Substitutions in a nanobody against a diguanylate cyclase

The target is a diguanylate cyclase from Pseudoalteromonas espejiana, possibly a single domain of it: MECGDDLAIILIDIDHFKLFNDRYGHVEGDLCLYNVAQAIACTVSRTEDFVARYGGEEFVVLLPQTDKQGALFIAEHIQKAIEELQIPHADSFTGYLTLSMGINAINKDVECAQKDFIKAADSALYYSKRQGRNCLALS

The starting nanobody, numbered sequentially along its chain, is: QVQLQESGGGLVQAGGSLRLSCVASGRDISEDIVVWFRQAPGKERKFVAAILDGDTNYAESVKGRFTISRDNAKNTVHLQMNSLKPEDTAVYYCHSIDLGEKEYYWGKGTQVTVSS

In silico complex, binder last:
């Protein structure tokens, strides 16, 4: 009997990716996207977890049977994995490529949770960008 | 307005098959994440399968038996359920996640009952 039928979502943007492409060119940008995608996929490796890129530099992670704290744990590991890549980005404050992430989870109460499921994660992502990027936020 | 309608549920004997459909109206869901969940009586809702483009994921309990697929011409997602077991008995819900508009849509569910 599994406990918790939570569903978590992590929305991910690559910080300053337009500036990255402007400085390093489209070919380097595509390699960067590939390397980031691989790092996320390696971090998020359970068979039921869903990782996909959407939009040019945005990623989505869907984590079944995962609450907000579990999703935060995964998001922190993603952040560390990207940090370890040490992809140079001269127009980033750190000098390296970073991510911003927004996290939300649906609790067991189906009727209340899904109205704002993805919008809450998107608001959290927007908040992390306003806090200076290179961070993650819970909704 | 956007509506998701599940169909294809019913009563089936163990070992049998059912094919569920989730048909969307009011918008095109071809670029959405579409997720099937199920909820057994008195239990929490559980993940079954998800699809985005050609990428699919399955709960471990259904892997190898269930197949999610997408027919974008009909704005429909299917769940083919083979080798059904009594523990697959549940209401099956189709959910669609619109990544562009940041909207989440859900259907009203279809009952699947697997008798031993």
């Amino acid at each position: 009997m599994e406990c918790g039928d939570d569903l978590a979502i992590i929305l991910i943007d690559i910080d300053h990716f337009k500036l990255f492409n402007d400085r390093y060119g489209h070919v380097e940008g595509d390699l960067c996207l590939y390397n980031v995608a691989q790092a996320i996929a390696c971090t998020v490796s359970r068979t039921e977890d869903f990782v996909a890129r959407y939009g040019g530099e945005e990623f989505v992670v869907l984590l079944p049977q995962t609450d907000k704290q579990g999703a935060l744990f995964i998001a922190e590991h993603i952040q560390k994995a990207i940090e370890e890549l040490q992809i140079p980005h001269a127009d980033s404050f750190t000098g390296y490529l970073t991510l911003s992430m927004g996290i939300n989870a649906i609790n067991k109460d189906v009727e209340c949770a899904q109205k704002d499921f993805i919008k809450a994660a998107d608001s959290a992502l927007y908040y992390s960008k306003r806090q200076g990027r290179n961070c993650l936020a819970l909704s | 307005q956007v509506q998701l309608q599940e169909s294809g549920g019913g009563l089936v004997q163990a070992g049998g098959s059912l094919r569920l459909s989730c048909v969307a109206s009011g918008r095109d869901i071809s670029e959405d994440i579409v997720v099937w969940f199920r909820q057994a009586p008195g239990k929490e809702r559980k993940f079954v399968a998800a699809i985005l483009d050609g990428d699919t994921n399955y709960a471990e309990s259904v892997k190898g038996r269930f197949t999610i697929s997408r027919d974008n011409a009909k704005n429909t997602v299917h769940l083919q359920m083979n080798s059904l077991k009594p523990e697959d008995t549940a209401v099956y819900y189709c959910h669609s996640i619109d990544l562009g508009e940041k909207e989440y849509y859900w259907g009203k569910g279809t009952q699947v009952t697997v008798s031993s």

All structures and binding outcomes are computed predictions, not measurements.

Design 1. In the V35M+Y58N variant, predicted recognition of the target is poorer than in the incumbent, here the starting nanobody. In CDR1, Val35 only grazes target Leu62, whereas the longer Met35 packs against it. CDR2 position 58 stays marginal to target Thr47. The binder also shifts, so the added packing may come at the expense of fit elsewhere.

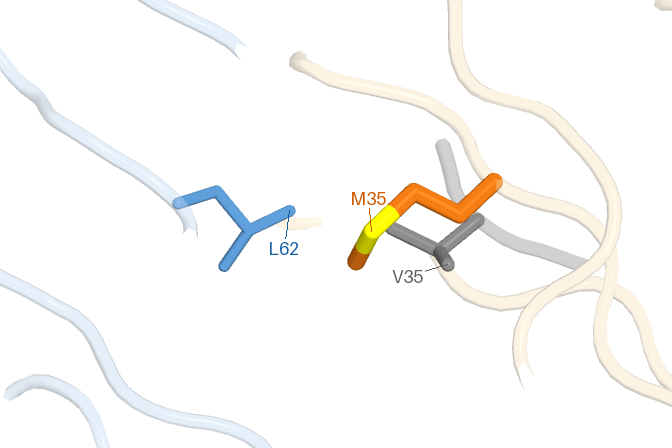
V35M beside target Leu62, with the old side chain gray, the new one orange and target residues blue. Here and below, any dashes link polar atoms that lie close in one sampled model; the text counts only contacts that most of the models share.

Design 2. The binder with D55S+L99H should bind far less avidly than the incumbent. No reliable binding arrangement emerges. Asp55 in CDR2 only brushes target Phe50, but Leu99 in CDR3 rests on Tyr54 and Val60 in the target's strands. Polar histidine may suit that nonpolar patch poorly, although the two substitutions cannot be separated.

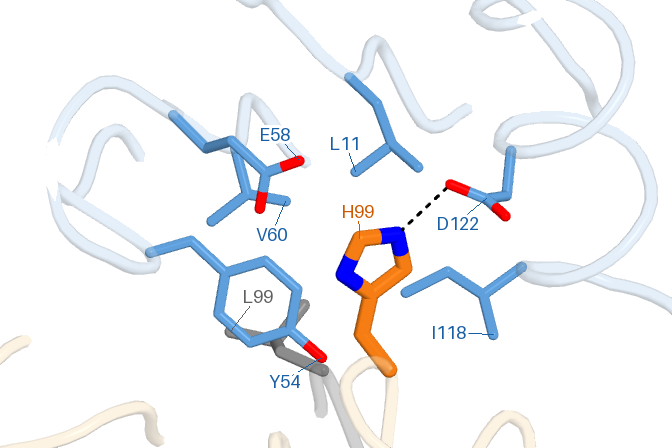
L99H with target Tyr54, Val60 and Ile118.

Design 3. Modelled engagement of the target strengthens with T56I+G100Y. CDR2 position 56 makes no lasting contact before or after. In CDR3, Tyr100 packs against target Tyr54, where glycine had no stable contact. The added aromatic surface is the likelier source of the gain, though it is not tested alone. Both substitutions carry forward in the new incumbent.

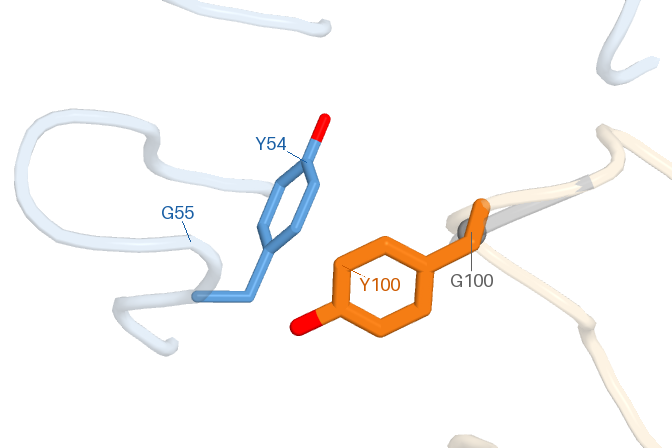
G100Y with target Tyr54 and Gly55.

Design 4. The predicted change in binding for I33K+A50D is a large decrease. The model cannot place this variant with confidence. Ile33 in CDR1 had covered target Phe50 and Val60, while Ala50 in CDR2 lay at the edge of that same phenylalanine. Burying charges against this hydrophobic surface probably costs hydration with little in return.

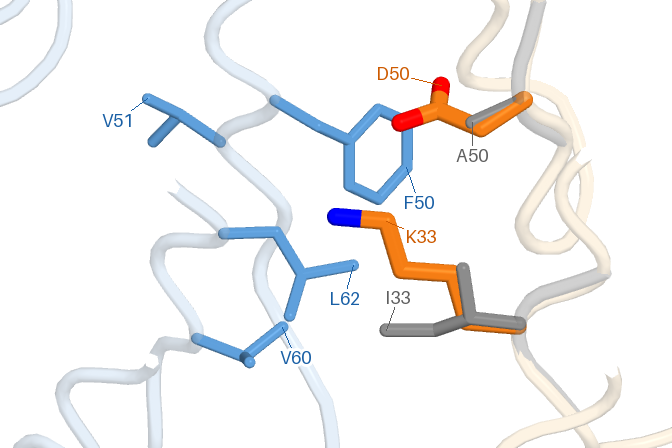
I33K+A50D laid onto the earlier design's pose, with target Phe50, Val60 and Leu62.

Design 5. With L52R+Y58F, predicted recognition is much poorer than in the incumbent. Leu52 in CDR2 contacts target Phe50 and Ala52. Arginine keeps the former, loses the latter and hydrogen-bonds to the backbone of target Arg53, while binder position 58 remains peripheral. Elsewhere, binder Trp106 gains target Met1, but binder Ile33 loses target Val60. The new interactions apparently do not repay the disturbed hydrophobic packing.

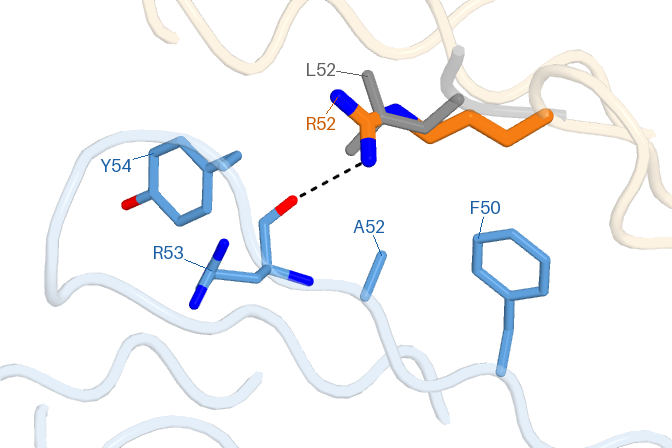
L52R with target Phe50, Ala52, Arg53 and Tyr54.

Design 6. The L99I+Y104L binder is expected to bind much less avidly than the incumbent. It has no dependable docked position. Tyr104 in CDR3 had spanned target Ile106, Gln114 and Phe117, a surface that the smaller leucine may cover poorly. Isoleucine at binder position 99 stays hydrophobic but branches nearer the backbone, so shape could matter at either site.

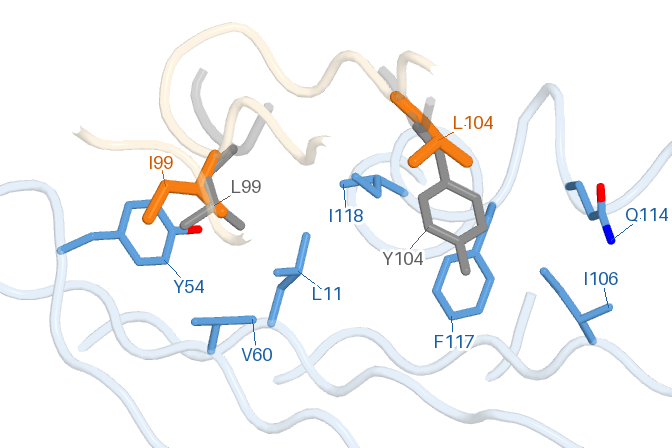
Y104L and L99I with target Tyr54, Val60, Ile106, Gln114 and Phe117.

Design 7. Computed engagement falls sharply with N57M+Y100D. Asn57 in CDR2 hydrogen-bonds to the target backbone at loop residues Thr47 and Asp49 and contacts target Phe50. Methionine gives up those bonds and lies against target Phe50, Leu62 and Pro64. Meanwhile, binder Asp100 scarcely reaches target Tyr54. The lost hydrogen bonds, the lost aromatic packing or both could explain the decline.

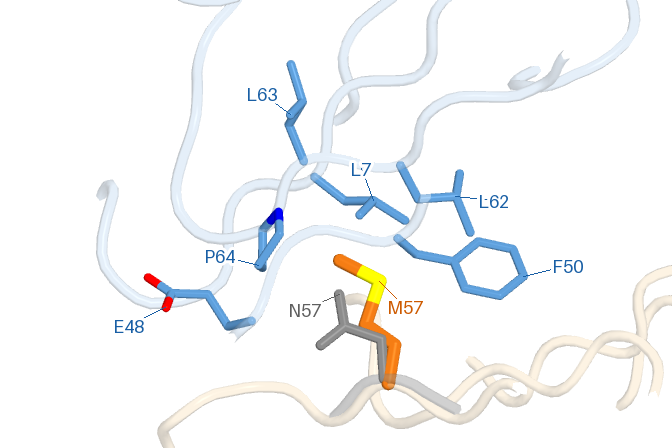
N57M with the old binder laid onto the new pose, showing target Glu48, Phe50, Leu62 and Pro64.

Design 8. For L52Y+L99Y, the predicted change in binding is a steep decrease. No credible complex is obtained. Both binder leucines had lain on the target's strands, Leu52 on Phe50 and Ala52, and Leu99 on Tyr54 and Val60. Rigid, hydroxyl-bearing rings may be too bulky for one or both sites.

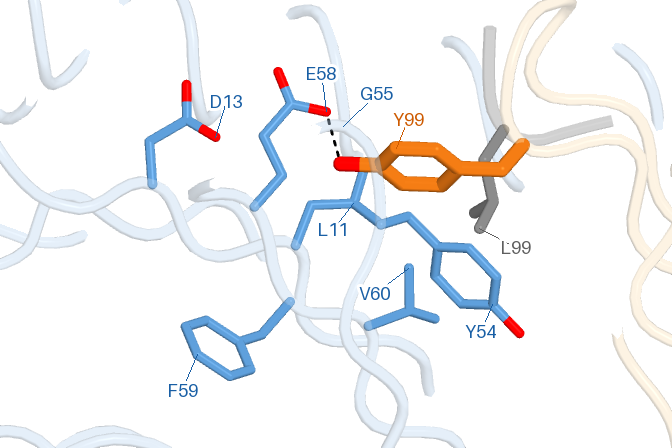
L99Y with target Leu11, Tyr54, Glu58 and Val60.

Design 9. In the N57D+L99R variant, modelled recognition is far poorer than in the incumbent. The binder's placement is unresolved. Aspartate lacks the amide donor with which binder Asn57 can bond to the target backbone, and it would bring negative charge near target Glu48 and Asp49. Binder Arg99 would put a charge on the patch that leucine covered. Either could be responsible.

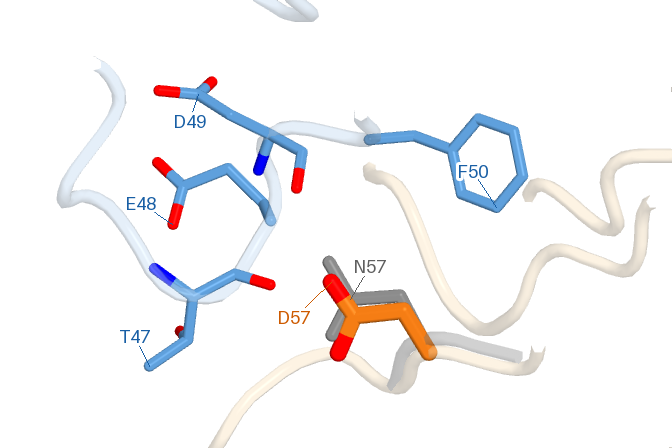
N57D laid onto the earlier design's pose, with target Thr47, Glu48, Asp49 and Phe50.

Design 10. The binder with D55N+I97K should bind far less avidly than the incumbent. Its docking is uncertain. Binder Asp55, which rests on target Phe50 in the incumbent, changes little in size. The more drastic substitution is in CDR3, where Ile97 sits against target Leu62 and the helix residue Ile118. A lysine there would probably be buried without a countercharge.

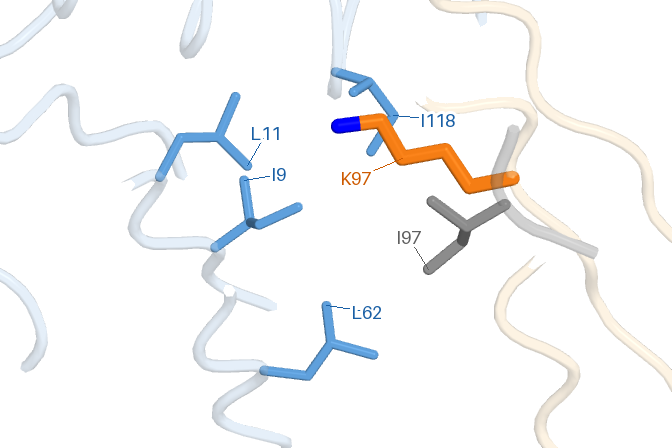
I97K laid onto the earlier design's pose, with target Ile9, Leu11, Leu62 and Ile118.

Design 11. Predicted engagement weakens with N57R+Y104F. Binder Arg57 retains target Phe50 and the backbone bond to Asp49, but not the bond to Thr47. Binder Phe104 keeps target Gln114 and Phe117 while exchanging Ile106 for Ile118. Much of the interface survives, and these contacts do not reveal which substitution is costly.

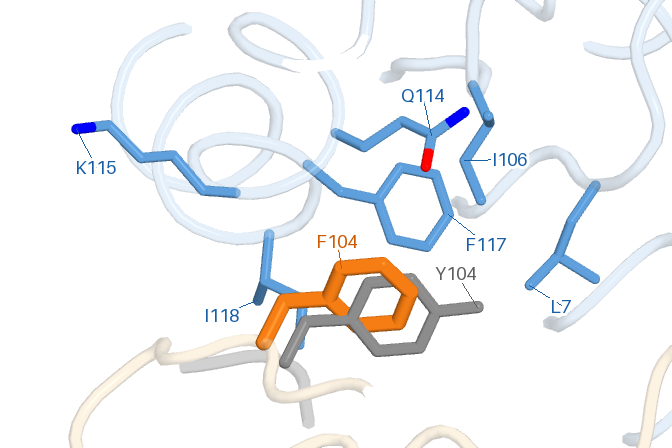
Y104F with target Ile106, Gln114, Phe117 and Ile118.

Design 12. The computed change in binding for V35I+Y104R is a large decrease. Binder Ile35 makes fuller contact with target Leu62, as methionine did, again without a net benefit. Binder Arg104 contacts target Gln114 and Phe117 and bonds to the Gln114 backbone, but loses Ile106. A charged chain may be a poor replacement for a ring on this largely nonpolar surface.

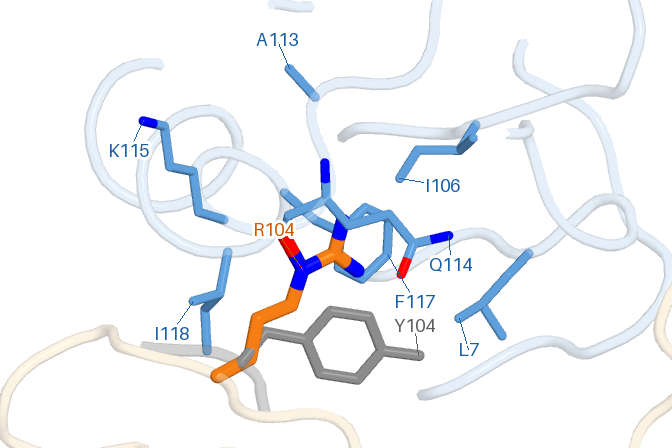
Y104R with target Ile106, Gln114 and Phe117.

Design 13. With I97W+K102E, predicted recognition is much poorer than in the incumbent. The model settles on no trustworthy arrangement. Lys102 in CDR3 had lain along the target helix at Ile118, Lys119 and Asp122, forming a salt bridge with the aspartate. Glutamate would turn that attraction into repulsion, and binder Trp97 may overfill the space between target Leu62 and Ile118.

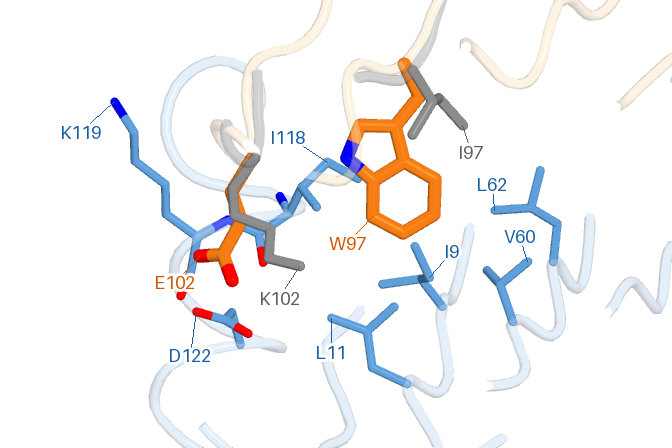
K102E and I97W laid onto the earlier design's pose, with target Leu62, Ile118, Lys119 and Asp122.

Design 14. The G54E+N57K binder is expected to bind more avidly than the incumbent. CDR2 position 54 has no persistent target contact in either form. Binder Lys57 stays on target Phe50 but loses asparagine's backbone hydrogen bonds, so the contacts do not explain the gain. Attraction to the nearby target Glu48 and Asp49 is conceivable, but no salt bridge appears, and arginine brought no net gain alongside Y104F. Both substitutions join the incumbent.

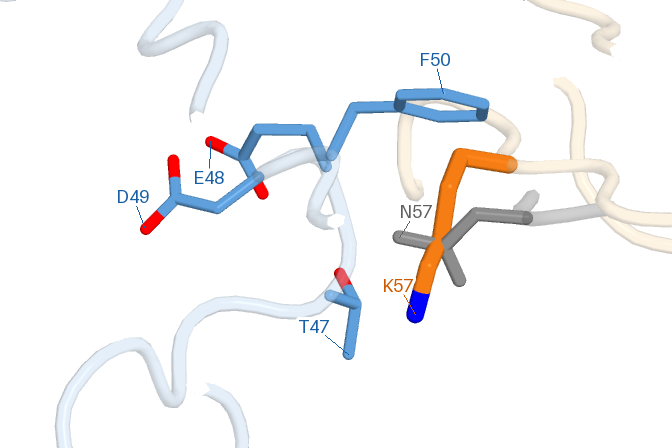
N57K with target Thr47, Glu48, Asp49 and Phe50.

Design 15. Modelled engagement drops steeply with A50W+K102D. No convincing complex forms in the model. Tryptophan may crowd target Phe50, which binder Ala50 only skims. Replacing binder Lys102 removes the salt bridge to target Asp122 and puts its packing on Leu11, Ile118 and Lys119 at risk. As with glutamate, like charges would face each other.

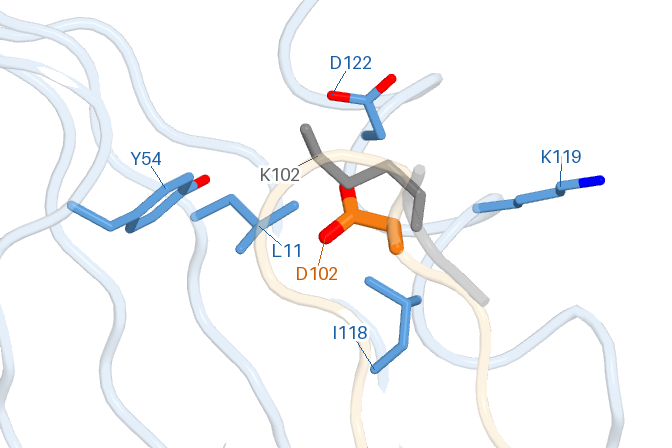
K102D laid onto the earlier design's pose, with target Leu11, Ile118, Lys119 and Asp122.

Design 16. For K57I+L99F, the predicted change in binding is a large decrease. The binder cannot be positioned reliably. Isoleucine removes the charge and flexibility of binder Lys57 beside target Phe50. Phenylalanine preserves the hydrophobicity of binder Leu99, so any harm it does at target Tyr54 and Val60 probably reflects size or shape.

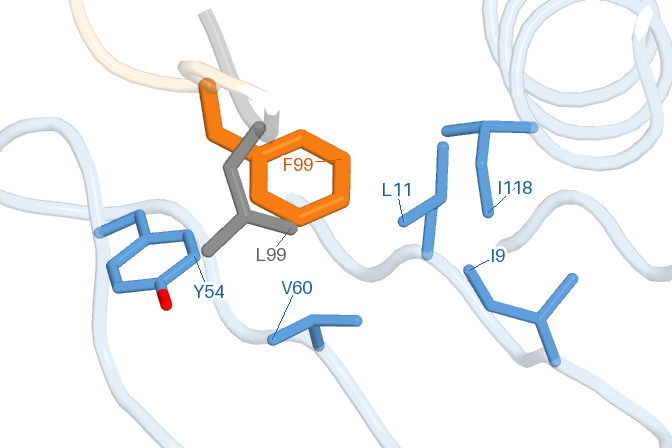
L99F with target Leu11, Tyr54, Val60 and Ile118.

Design 17. In the I33L+I97M variant, predicted recognition improves on the incumbent. Binder Leu33 keeps target Phe50 but releases Val60. Binder Met97 retains target Leu62 and Ile118 and also reaches Phe117. CDR2 gains packing too, with Ala50 on target Phe50, Asp55 on target Ala52 and Lys57 on target Thr47. Flexible, uncharged methionine may fit where lysine and tryptophan do not, though Leu33 could share the credit. Both substitutions are retained.

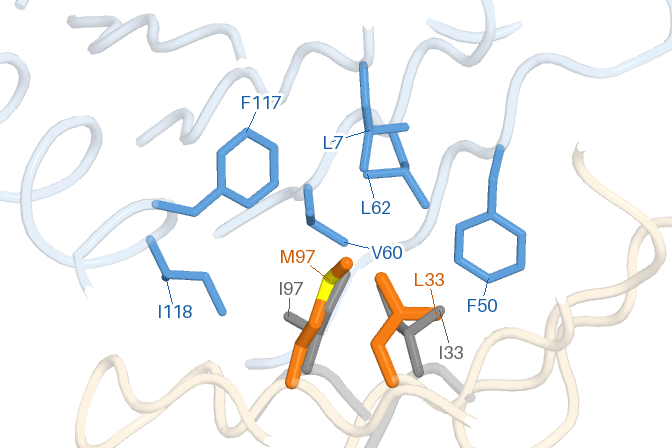
I97M and I33L with target Phe50, Val60, Leu62, Phe117 and Ile118.

Design 18. The binder with A59S+K102P should bind far less avidly than the incumbent. In CDR2, Ser59 keeps little of alanine's contact with target Glu48. Binder Pro102 still lies against target Ile118, Lys119 and Asp122 but cannot form the salt bridge, and neighbouring Glu103 loses its own bridge to target Lys119. A new hydrogen bond from binder Tyr100 to the backbone of target Gly55 apparently does not compensate.

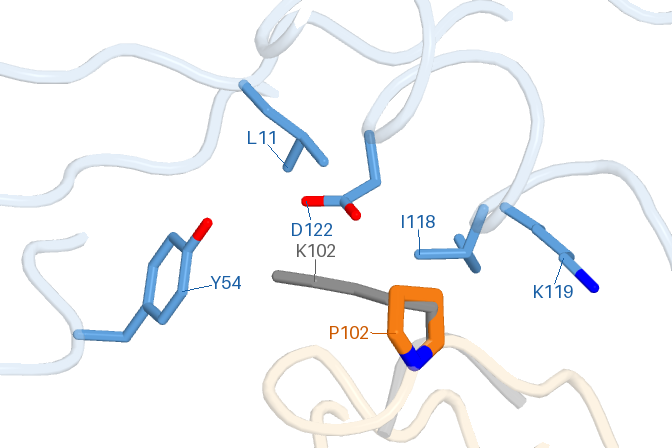
K102P with target Ile118, Lys119 and Asp122.

The best binder overall is design 17, which carries I33L+G54E+T56I+N57K+I97M+G100Y. Its interface is modelled with confidence, and it is predicted to bind far better than the starting nanobody.

Its sequence is: QVQLQESGGGLVQAGGSLRLSCVASGRDISEDLVVWFRQAPGKERKFVAAILDEDIKYAESVKGRFTISRDNAKNTVHLQMNSLKPEDTAVYYCHSMDLYEKEYYWGKGTQVTVSS

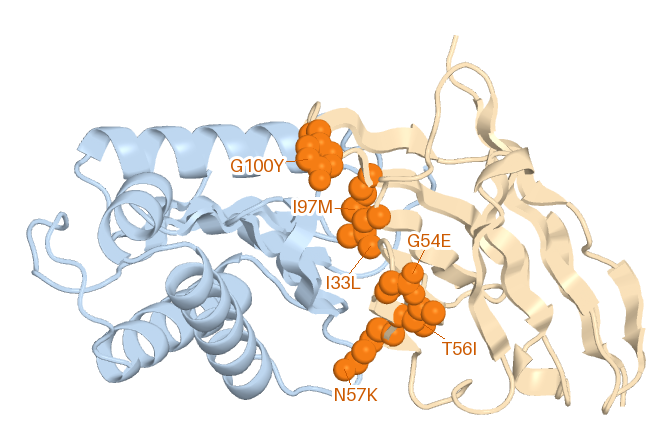
The final complex, with the target pale blue, the binder pale orange and side chains that differ from the start as orange spheres.

Because every design pairs two substitutions, the preferences at individual positions are inferences. The predictions favor well-fitted nonpolar cover for the target's strands and adjoining helix. Binder Leu33, Ala50 and Leu52 surround target Phe50, and Met97 spans target Leu62, Phe117 and Ile118. Binder Leu99 covers target Tyr54, Val60 and Ile118, and no variant replacing it docks confidently, even with isoleucine. Tyrosine is favored at binder position 100, against target Tyr54, and at 104, against target Phe117. Framework residues extend the surface, with Phe37 on target Leu7, Phe47 on target Glu48 and Pro64, and Trp106 on target Met1, Gln114 and Lys115.

Around this core, the predictions favor complementary charges, with binder Lys102 paired to target Asp122 and binder Glu103 to target Lys119. Lysine is also the preferred residue at binder position 57, along the target's acidic loop from Thr47 to Asp49. They disfavor charges at binder positions 33, 50, 52, 97, 99 and 104, bulky rings at 50, 52, 97 and 99, enlargement of Val35, and loss of the positive charge at 102. An added contact or hydrogen bond is not enough for a predicted gain when established packing or salt bridges are lost.